# Nanobody substitutions against the quinol monooxygenase YgiN

The target is the quinol monooxygenase YgiN from Hyphomicrobiales, or possibly one domain of it. The site spans helices, a strand and nearby loops, mixing nonpolar, polar and charged residues.

Target sequence: MSYIVVARWVAKKEHQGDIERILQEFVPQCLTEPGCRSFVAHQSVERPQEFLLYEHYGEEKDFTDHQATSHFKELVLQRAVPLLESRERVPYRILA

Starting nanobody: EVQLVESGGGLVQAGGSLRLSCVASGITKGDSDEAWYRQPPGNERDWVATIEAGDIDIADSVKGRFTVSRDNAKNTLYLQMNSLEPEDTATYYCWDFNPIIWGQGTLVTVSS

In silico complex, binder last:
């Protein structure tokens, strides 16, 4: 059963550009994961510090595997998180 | 509102051990993701360890020396630091994913 994750990142004001660059590096690597069917990073037009990540995994275990990758640890945990003021992550299921 | 308070830092000789605690108040969910970061003097914050959905990951630089555990009844995250080296000198921060907040930090100084 597909597993959807919607993440919202809010960058610290002085680090908006850093988060843009991190996401540009991160998304292609996520797309190499066997269980990642889709991964799209969006930036809010009105509030450029805010980013929306739409993540589509084949099943919940594929999301767990995603969190175990070296690119997640390096790009998200090491580099991005210290530059964020907030990060939310909520699972969804597909309705239509 | 949620607050994180770190404690247990101090001065320790190389080879020694310390156990850091992070107590959370105002907790919302039982499936929180939590982490330890550290900031060496004059340097950027480094990821140290994460506990996510019960899975523990430790940074390579401290693997085998540091461990993470959680006491859910006390809503407390622990970092056990063994075989400490001067390079481990830093302010240590706990971090919570949901909500994302940082504690104020606890200073660890490792003397040679």
């Amino acid at each position: 059963m597909s597993y959807i994750v919607v993440a919202r990142w809010v960058a610290k004001k002085e680090h908006q550009g850093d988060i843009e660059r991190i996401l540009q590096e991160f998304v292609p690597q996520c797309l190499t994961e066997p269980g990642c069917r889709s991964f799209v990073a969006h930036q809010s037009v009105e509030r450029p510090q805010e980013f929306l990540l739409y993540e589509h995994y084949g099943e919940e275990k594929d999301f767990t595997d995603h969190q175990a990758t070296s690119h997640f640890k390096e790009l998200v945990l090491q580099r991005a998180v210290p530059l964020l003021e907030s990060r939310e992550r909520v699972p969804y299921r597909i309705l239509a | 509102e949620v607050q994180l308070v770190e404690s247990g830092g101090g001065l320790v000789q190389a080879g020694g051990s310390l156990r850091l605690s992070c107590v959370a108040s105002g907790i919302t969910k039982g499936d929180s993701d939590e982490a330890w970061y550290r900031q060496p003097p004059g340097n950027e914050r480094d990821w140290v360890a994460t506990i996510e959905a019960g899975d523990i990951d430790i940074a390579d630089s401290v693997k085998g020396r540091f461990t993470v555990s959680r006491d859910n009844a006390k809503n407390t995250l622990y970092l056990q630091m063994n075989s400490l080296e001067p390079e481990d000198t830093a302010t240590y921060y706990c971090w919570d994913f949901n909500p994302i907040i940082w504690g104020q930090g606890t200073l660890v100084t490792v003397s040679s």

All structures and binding outcomes here are computed predictions, not measurements. Each variant is made from and compared with the working design, the best so far. Numbering is sequential along each chain, not by an antibody scheme.

## p.Asp33Ile

Binder Asp33, in CDR1, forms a salt bridge with target Arg89. What happens with isoleucine there?

The substitution is expected to help and joins the working design. The binder shifts, and Ile33 rests against target Gln67, Phe72 and Leu77. Binder Glu44 gains bonds to target Lys12 and His15, though near the like-charged Glu14, while binder Asp46 and Trp47 lose contacts. Covering nonpolar surface probably outweighs the salt bridge, but the shift may also contribute.

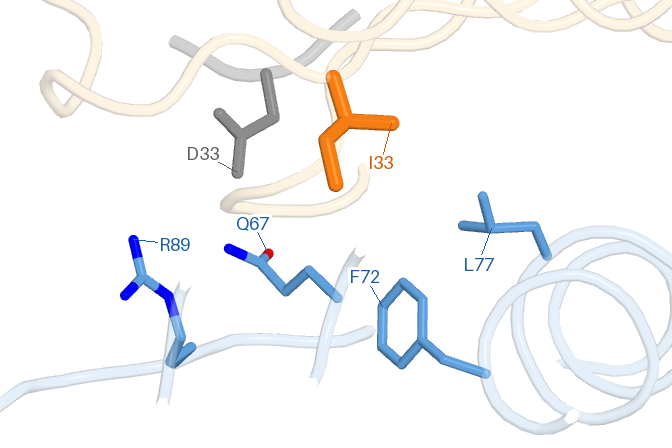
The p.Asp33Ile site, old side chain gray and new orange, with target Gln67, Phe72, Leu77 and Arg89 in blue. Throughout, dashed lines are the polar contacts of just the one model drawn; a bond that most other predictions lack is treated as absent in the text.

## p.Phe97Trp

In CDR3, Phe97 contacts target Gln67, Phe72, Arg87 and Arg89. How does the larger tryptophan compare?

Little change is expected, so Phe97 stays. Trp97 meets the same residues and hydrogen-bonds to Gln67, but the backbone bond to Arg87 and some contacts elsewhere disappear. Gains and losses may cancel.

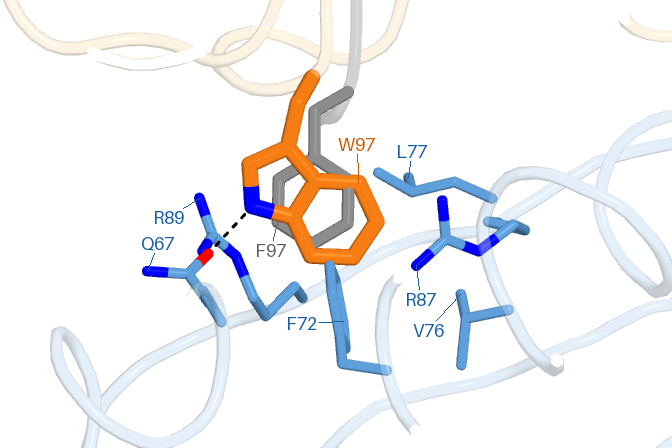
The p.Phe97Trp site with target Gln67, Phe72, Arg87 and Arg89.

## p.Thr50Trp

Thr50 of CDR2 only grazes target Leu77. What does tryptophan do here?

It is expected to hurt badly and is dropped. No reliable binding arrangement emerges, so there are no contacts to interpret. The ring may simply be too bulky.

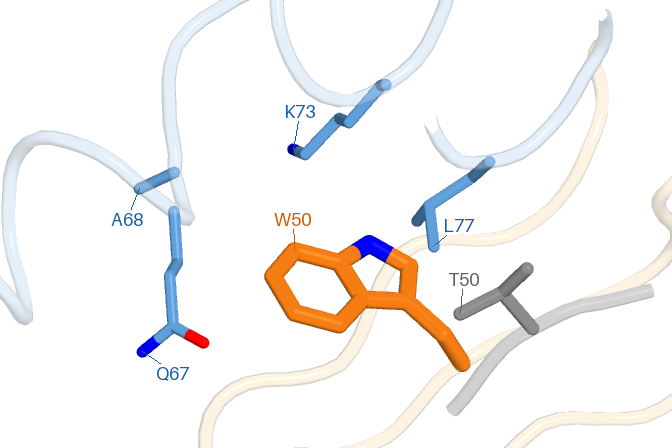
The p.Thr50Trp site with target Gln67, Ala68, Lys73 and Leu77.

## p.Ile100Phe

Ile100 of CDR3 lies against target Val81, Ser86 and Arg87, sharing a backbone hydrogen bond with the last. What if it becomes phenylalanine?

This is expected to help greatly, and Phe100 is kept. The backbone bond and a few framework contacts go, but the ring reaches target Leu84 as well as the earlier partners. It probably fills this patch more completely.

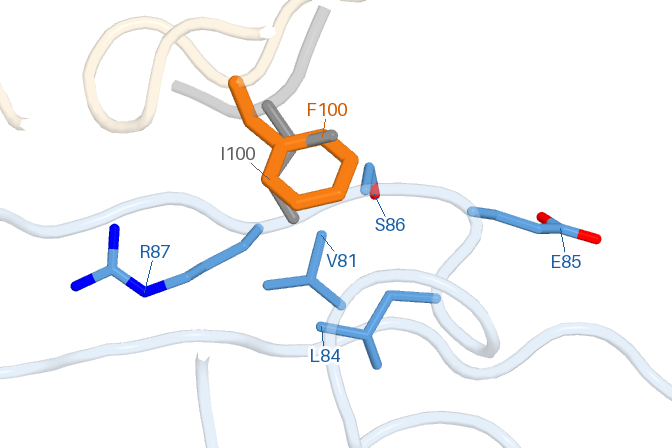
The p.Ile100Phe site with target Val81 and Leu84 through Arg87.

## p.Phe100Ser

Binder Phe100 now spans target Val81, Leu84, Ser86 and Arg87. How does serine fare in its place?

Serine is expected to hurt, so the ring remains. Ser100 touches only Arg87, and binder Ile33 loses target Leu77. A small polar side chain likely leaves the patch uncovered.

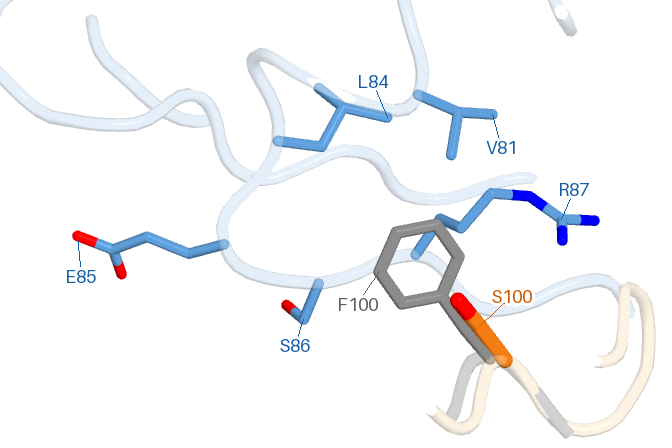
The p.Phe100Ser site with target Val81 and Leu84 through Arg87.

## p.Asp57Trp and p.Asn98Arg

Asp57 of CDR2 forms a salt bridge with target Lys73, and Asn98 of CDR3 brushes target Arg89. What follows from tryptophan at 57 and arginine at 98?

Expected to hurt severely, the pair is set aside. The binder cannot be placed with confidence. Lost charge pairing, added bulk or repulsion between arginines could each be responsible.

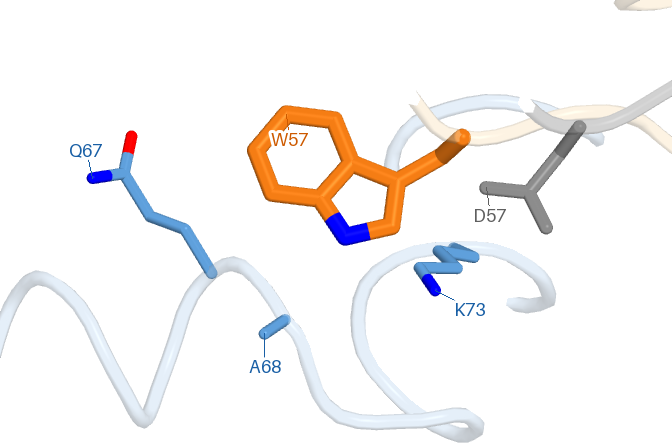
The p.Asp57Trp site with target Gln67, Ala68 and Lys73.

## p.Thr50Asn and p.Asp57Ala

Binder Thr50 now rests on target Leu77, while binder Asp57 pairs with target Lys73. What if they become asparagine and alanine?

Together they are expected to hurt greatly, and neither is kept. Asn50 still meets Leu77, but Ala57 has no lasting contact, and binder Ile33 loses target Gln67. The missing salt bridge is a plausible cause, though this variant cannot separate the substitutions.

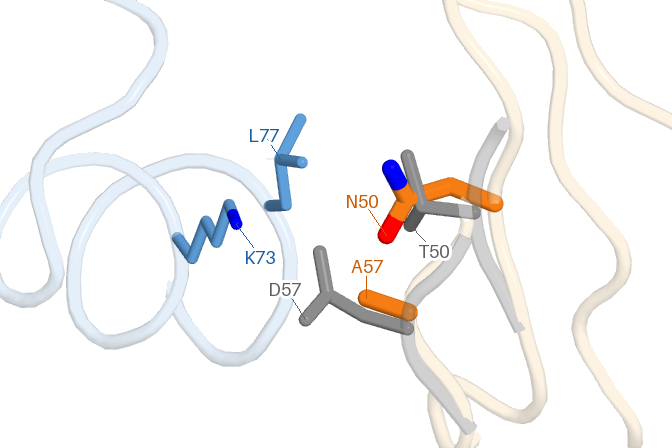
The p.Asp57Ala and p.Thr50Asn sites with target Lys73 and Leu77.

## p.Phe97Tyr

Binder Phe97 currently touches target Phe72 and Arg87. What does tyrosine's hydroxyl do?

It is expected neither to help nor to hurt, and the working design stands. Tyr97 keeps both partners and adds hydrogen bonding to Arg87, which may only replace bonds otherwise made with water.

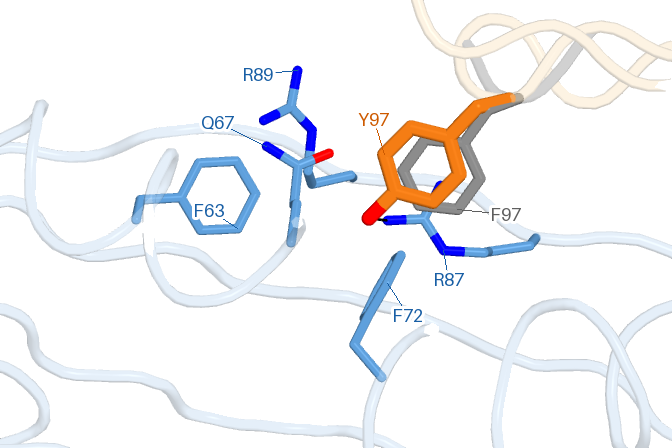
The p.Phe97Tyr site with target Phe63, Gln67, Phe72, Arg87 and Arg89.

## p.Glu52Gln

Glu52 of CDR2 makes glancing contact with target Gln67. How does its neutral counterpart, glutamine, compare?

Glutamine is expected to help and is carried forward. Gln52 hydrogen-bonds to the backbone of Gln67, and binder Glu44 settles against target His15. An amide can donate a hydrogen bond where a carboxylate cannot, which may explain the gain.

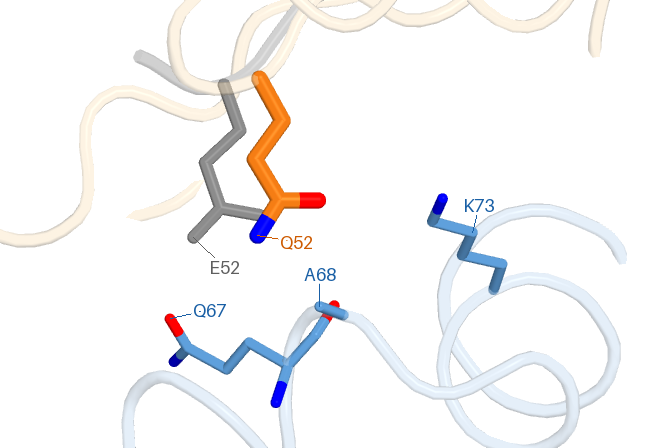
The p.Glu52Gln site with target Gln67, Ala68 and Lys73.

## p.Asp31Asn and p.Phe100Ala

Asp31 of CDR1 hydrogen-bonds to target Gln67 and pairs with Arg89, while binder Phe100 covers the patch around target Val81. What comes of asparagine at 31 and alanine at 100?

The combination is expected to hurt and is discarded. Asn31 has no consistent partner, and Ala100 reaches only target Arg87. Either loss could matter, and the second resembles the serine result.

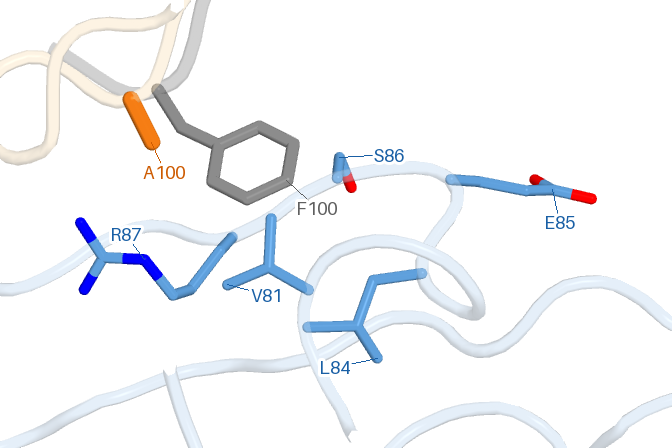
The p.Phe100Ala site with target Val81 and Leu84 through Arg87.

## p.Thr28Ser

Thr28 of CDR1 has no stable contact with the target. What does serine do there?

No real difference is expected, and Thr28 stays. Ser28 also makes no lasting contact, so the missing methyl group probably has no role at the interface.

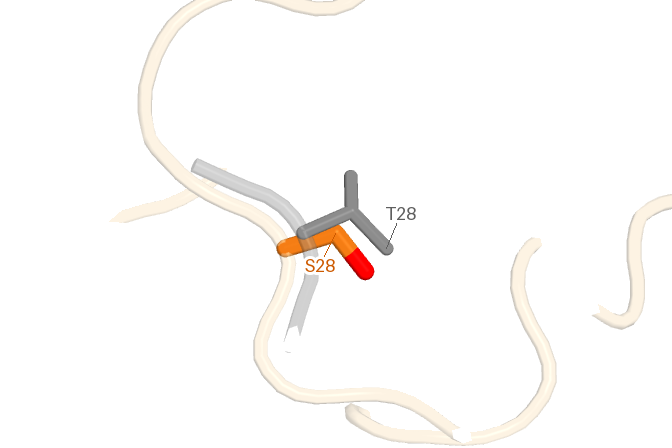
The p.Thr28Ser site, with no target residue near enough to draw.

## p.Gln52Val

Binder Gln52 hydrogen-bonds to the backbone of target Gln67. What if valine replaces it?

The working design keeps glutamine, as valine is expected to hurt. Val52 only skims target Gln67 and Leu77. Its short side chain cannot form the hydrogen bond, which likely accounts for the decline.

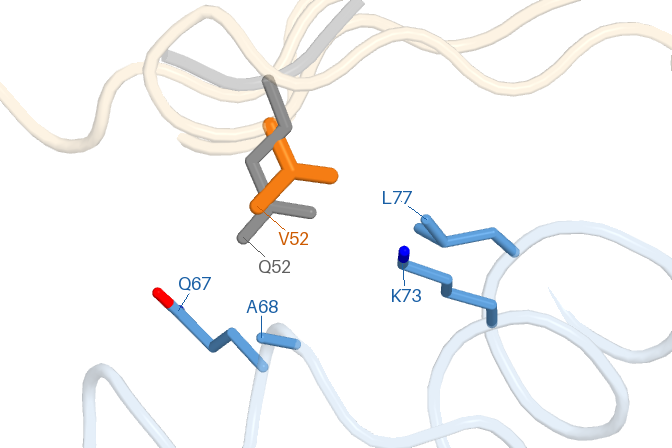
The p.Gln52Val site with target Gln67, Ala68, Lys73 and Leu77.

## p.Gly54Ser and p.Phe97Asp

Gly54 of CDR2 has no regular target partner, and binder Phe97 leans on target Phe72 and Arg87. How do serine at 54 and aspartate at 97 fare?

They are expected to help, and both enter the working design. Asp97 forms salt bridges with target Arg87 and Arg89, a backbone hydrogen bond to Arg87 and a hydrogen bond to Gln67. Meanwhile, binder Asp31 loses its bridge to Arg89 and binder Gln52 its bond to Gln67. Charge pairing at 97 is the likelier explanation, since Ser54 finds no partner, but neither substitution is tested alone.

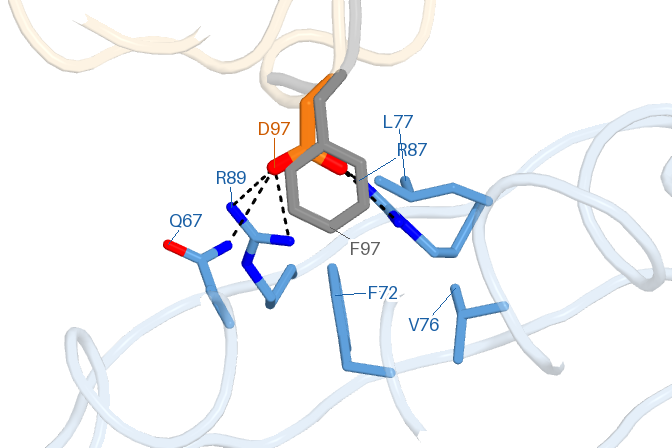
The p.Phe97Asp site with target Gln67, Phe72, Arg87 and Arg89.

## p.Ile33Glu and p.Phe100Tyr

Binder Ile33 touches target Gln67, Phe72 and Leu77, and binder Phe100 touches target Val81, Leu84, Ser86 and Arg87. What happens with glutamate at 33 and tyrosine at 100?

This variant is expected to hurt a great deal and goes no further. Glu33 retains only Phe72, and Tyr100 only Ser86 and Arg87. Both substitutions bring polar groups to nonpolar surfaces, probably at a cost.

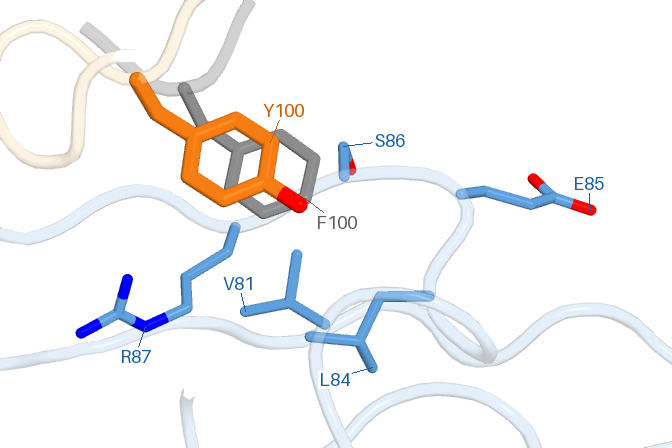
The p.Phe100Tyr site with target Val81 and Leu84 through Arg87.

## p.Phe100Ser alongside Asp97

Binder Phe100 still covers target Val81, Leu84, Ser86 and Arg87. What does serine do now that binder Asp97 is present?

Once more it is expected to hurt, and Phe100 stays. Ser100 contacts only Arg87, suggesting that the new salt bridges do not make the ring dispensable.

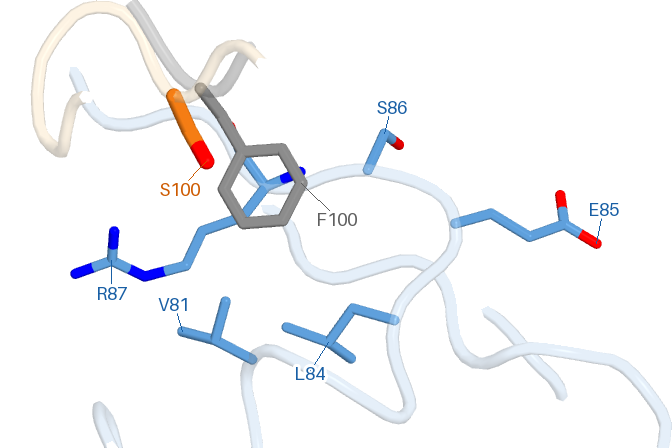
The p.Phe100Ser site with target Val81 and Leu84 through Arg87.

## p.Phe100Tyr

With binder Phe100 on that same patch, what does tyrosine do by itself?

Tyrosine is expected to hurt and is not adopted. Tyr100 loses target Val81 and Leu84, and binder Asp97 loses its backbone bond to target Arg87. The hydroxyl may displace the ring. The decline is smaller than with p.Ile33Glu included, implying that Glu33 carries its own penalty.

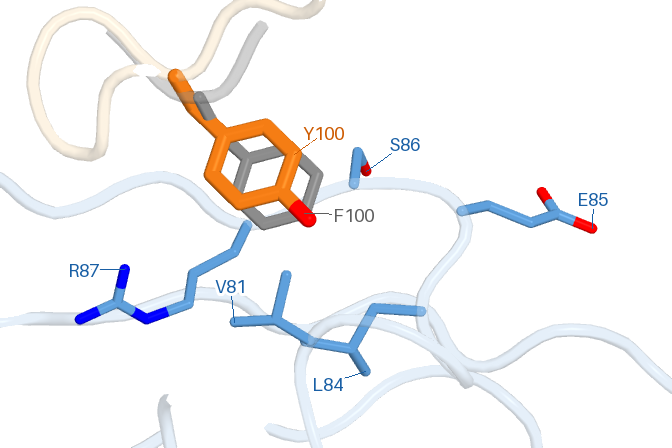
The p.Phe100Tyr site with target Val81 and Leu84 through Arg87.

## p.Asp57Trp and p.Asp97Gln

Binder Asp57 pairs with target Lys73, and binder Asp97 with target Arg87 and Arg89. What if they become tryptophan and glutamine?

The change is expected to hurt sharply, so both aspartates remain. Trp57 lies against Lys73 and Gln97 hydrogen-bonds to both arginines, but the salt bridges vanish, including one from binder Asp55 to Lys73. Lost charge attraction is a likely reason.

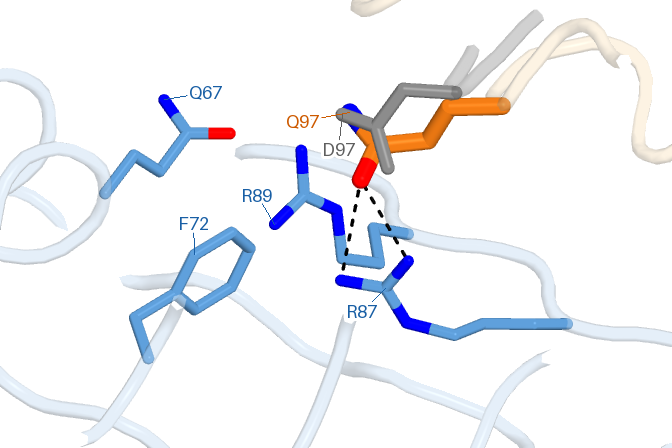
The p.Asp97Gln site with target Gln67, Phe72, Arg87 and Arg89.

## p.Asp57Asn and p.Asp97Thr

How do asparagine at 57 and threonine at 97 compare with the binder aspartates that engage target Lys73, Arg87 and Arg89?

They are expected to hurt and are left out. Asn57 touches Lys73 and Thr97 hydrogen-bonds to Arg87, without salt bridges. Similar size apparently cannot replace charge, although each position's share is unknown.

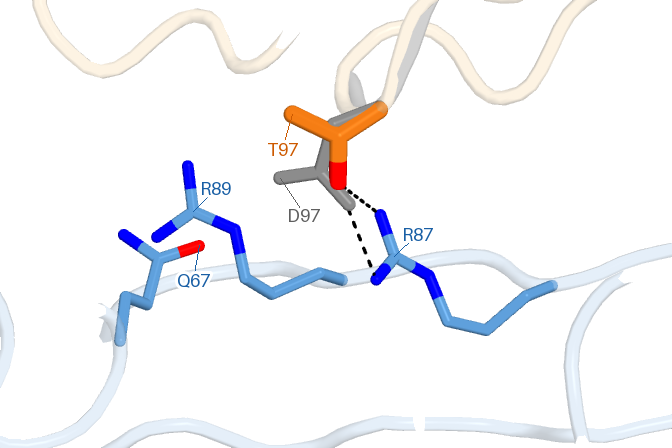
The p.Asp97Thr site with target Gln67, Arg87 and Arg89.

## p.Asp57Ala

Binder Asp57 both touches target Lys73 and pairs with its charge. What does alanine alone do?

On its own it is expected to hurt, so Asp57 is retained. Ala57 touches Lys73 without the salt bridge. Binder Asp97 also loses its backbone bond to target Arg87, while binder Phe100 gains target Glu85. The result suggests that negative charge at 57 matters in itself.

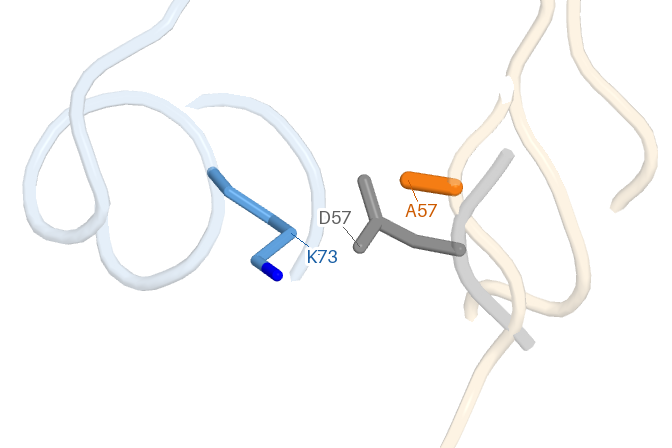
The p.Asp57Ala site with target Lys73.

## The resulting design

The best design carries p.Asp33Ile, p.Glu52Gln, p.Gly54Ser, p.Phe97Asp and p.Ile100Phe. It is predicted to bind far better than the starting nanobody, with a confidently modelled interface.

Final sequence: EVQLVESGGGLVQAGGSLRLSCVASGITKGDSIEAWYRQPPGNERDWVATIQASDIDIADSVKGRFTVSRDNAKNTLYLQMNSLEPEDTATYYCWDDNPFIWGQGTLVTVSS

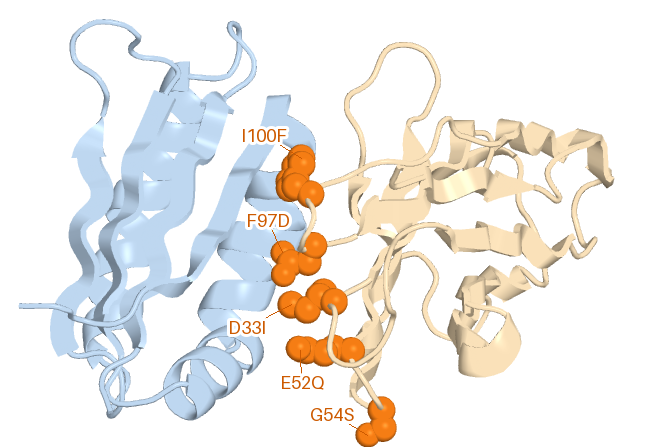
The final complex, target pale blue and binder pale orange, with side chains that differ from the start as orange spheres.

## What does this target want from a binder?

The predictions favor nonpolar side chains at two binder positions: isoleucine at 33, against target Phe72 and Leu77, and phenylalanine at 100, against target Val81 and Leu84. Binder Tyr37, Trp95 and Trp102 also gather around Val81, though no variant tests them.

They also favor acids facing the target's positive charges: aspartate at 57 for Lys73 and, on evidence from paired substitutions only, aspartate at 97 for Arg87 and Arg89. At 52, glutamine is preferred to glutamate or valine, although its hydrogen bond does not persist in the final design.

The predictions argue against tryptophan at 50, an acid at 33, a neutral residue at 57, and a small side chain or tyrosine at 100. Exchanging one aromatic ring for another at 97 is expected to gain nothing.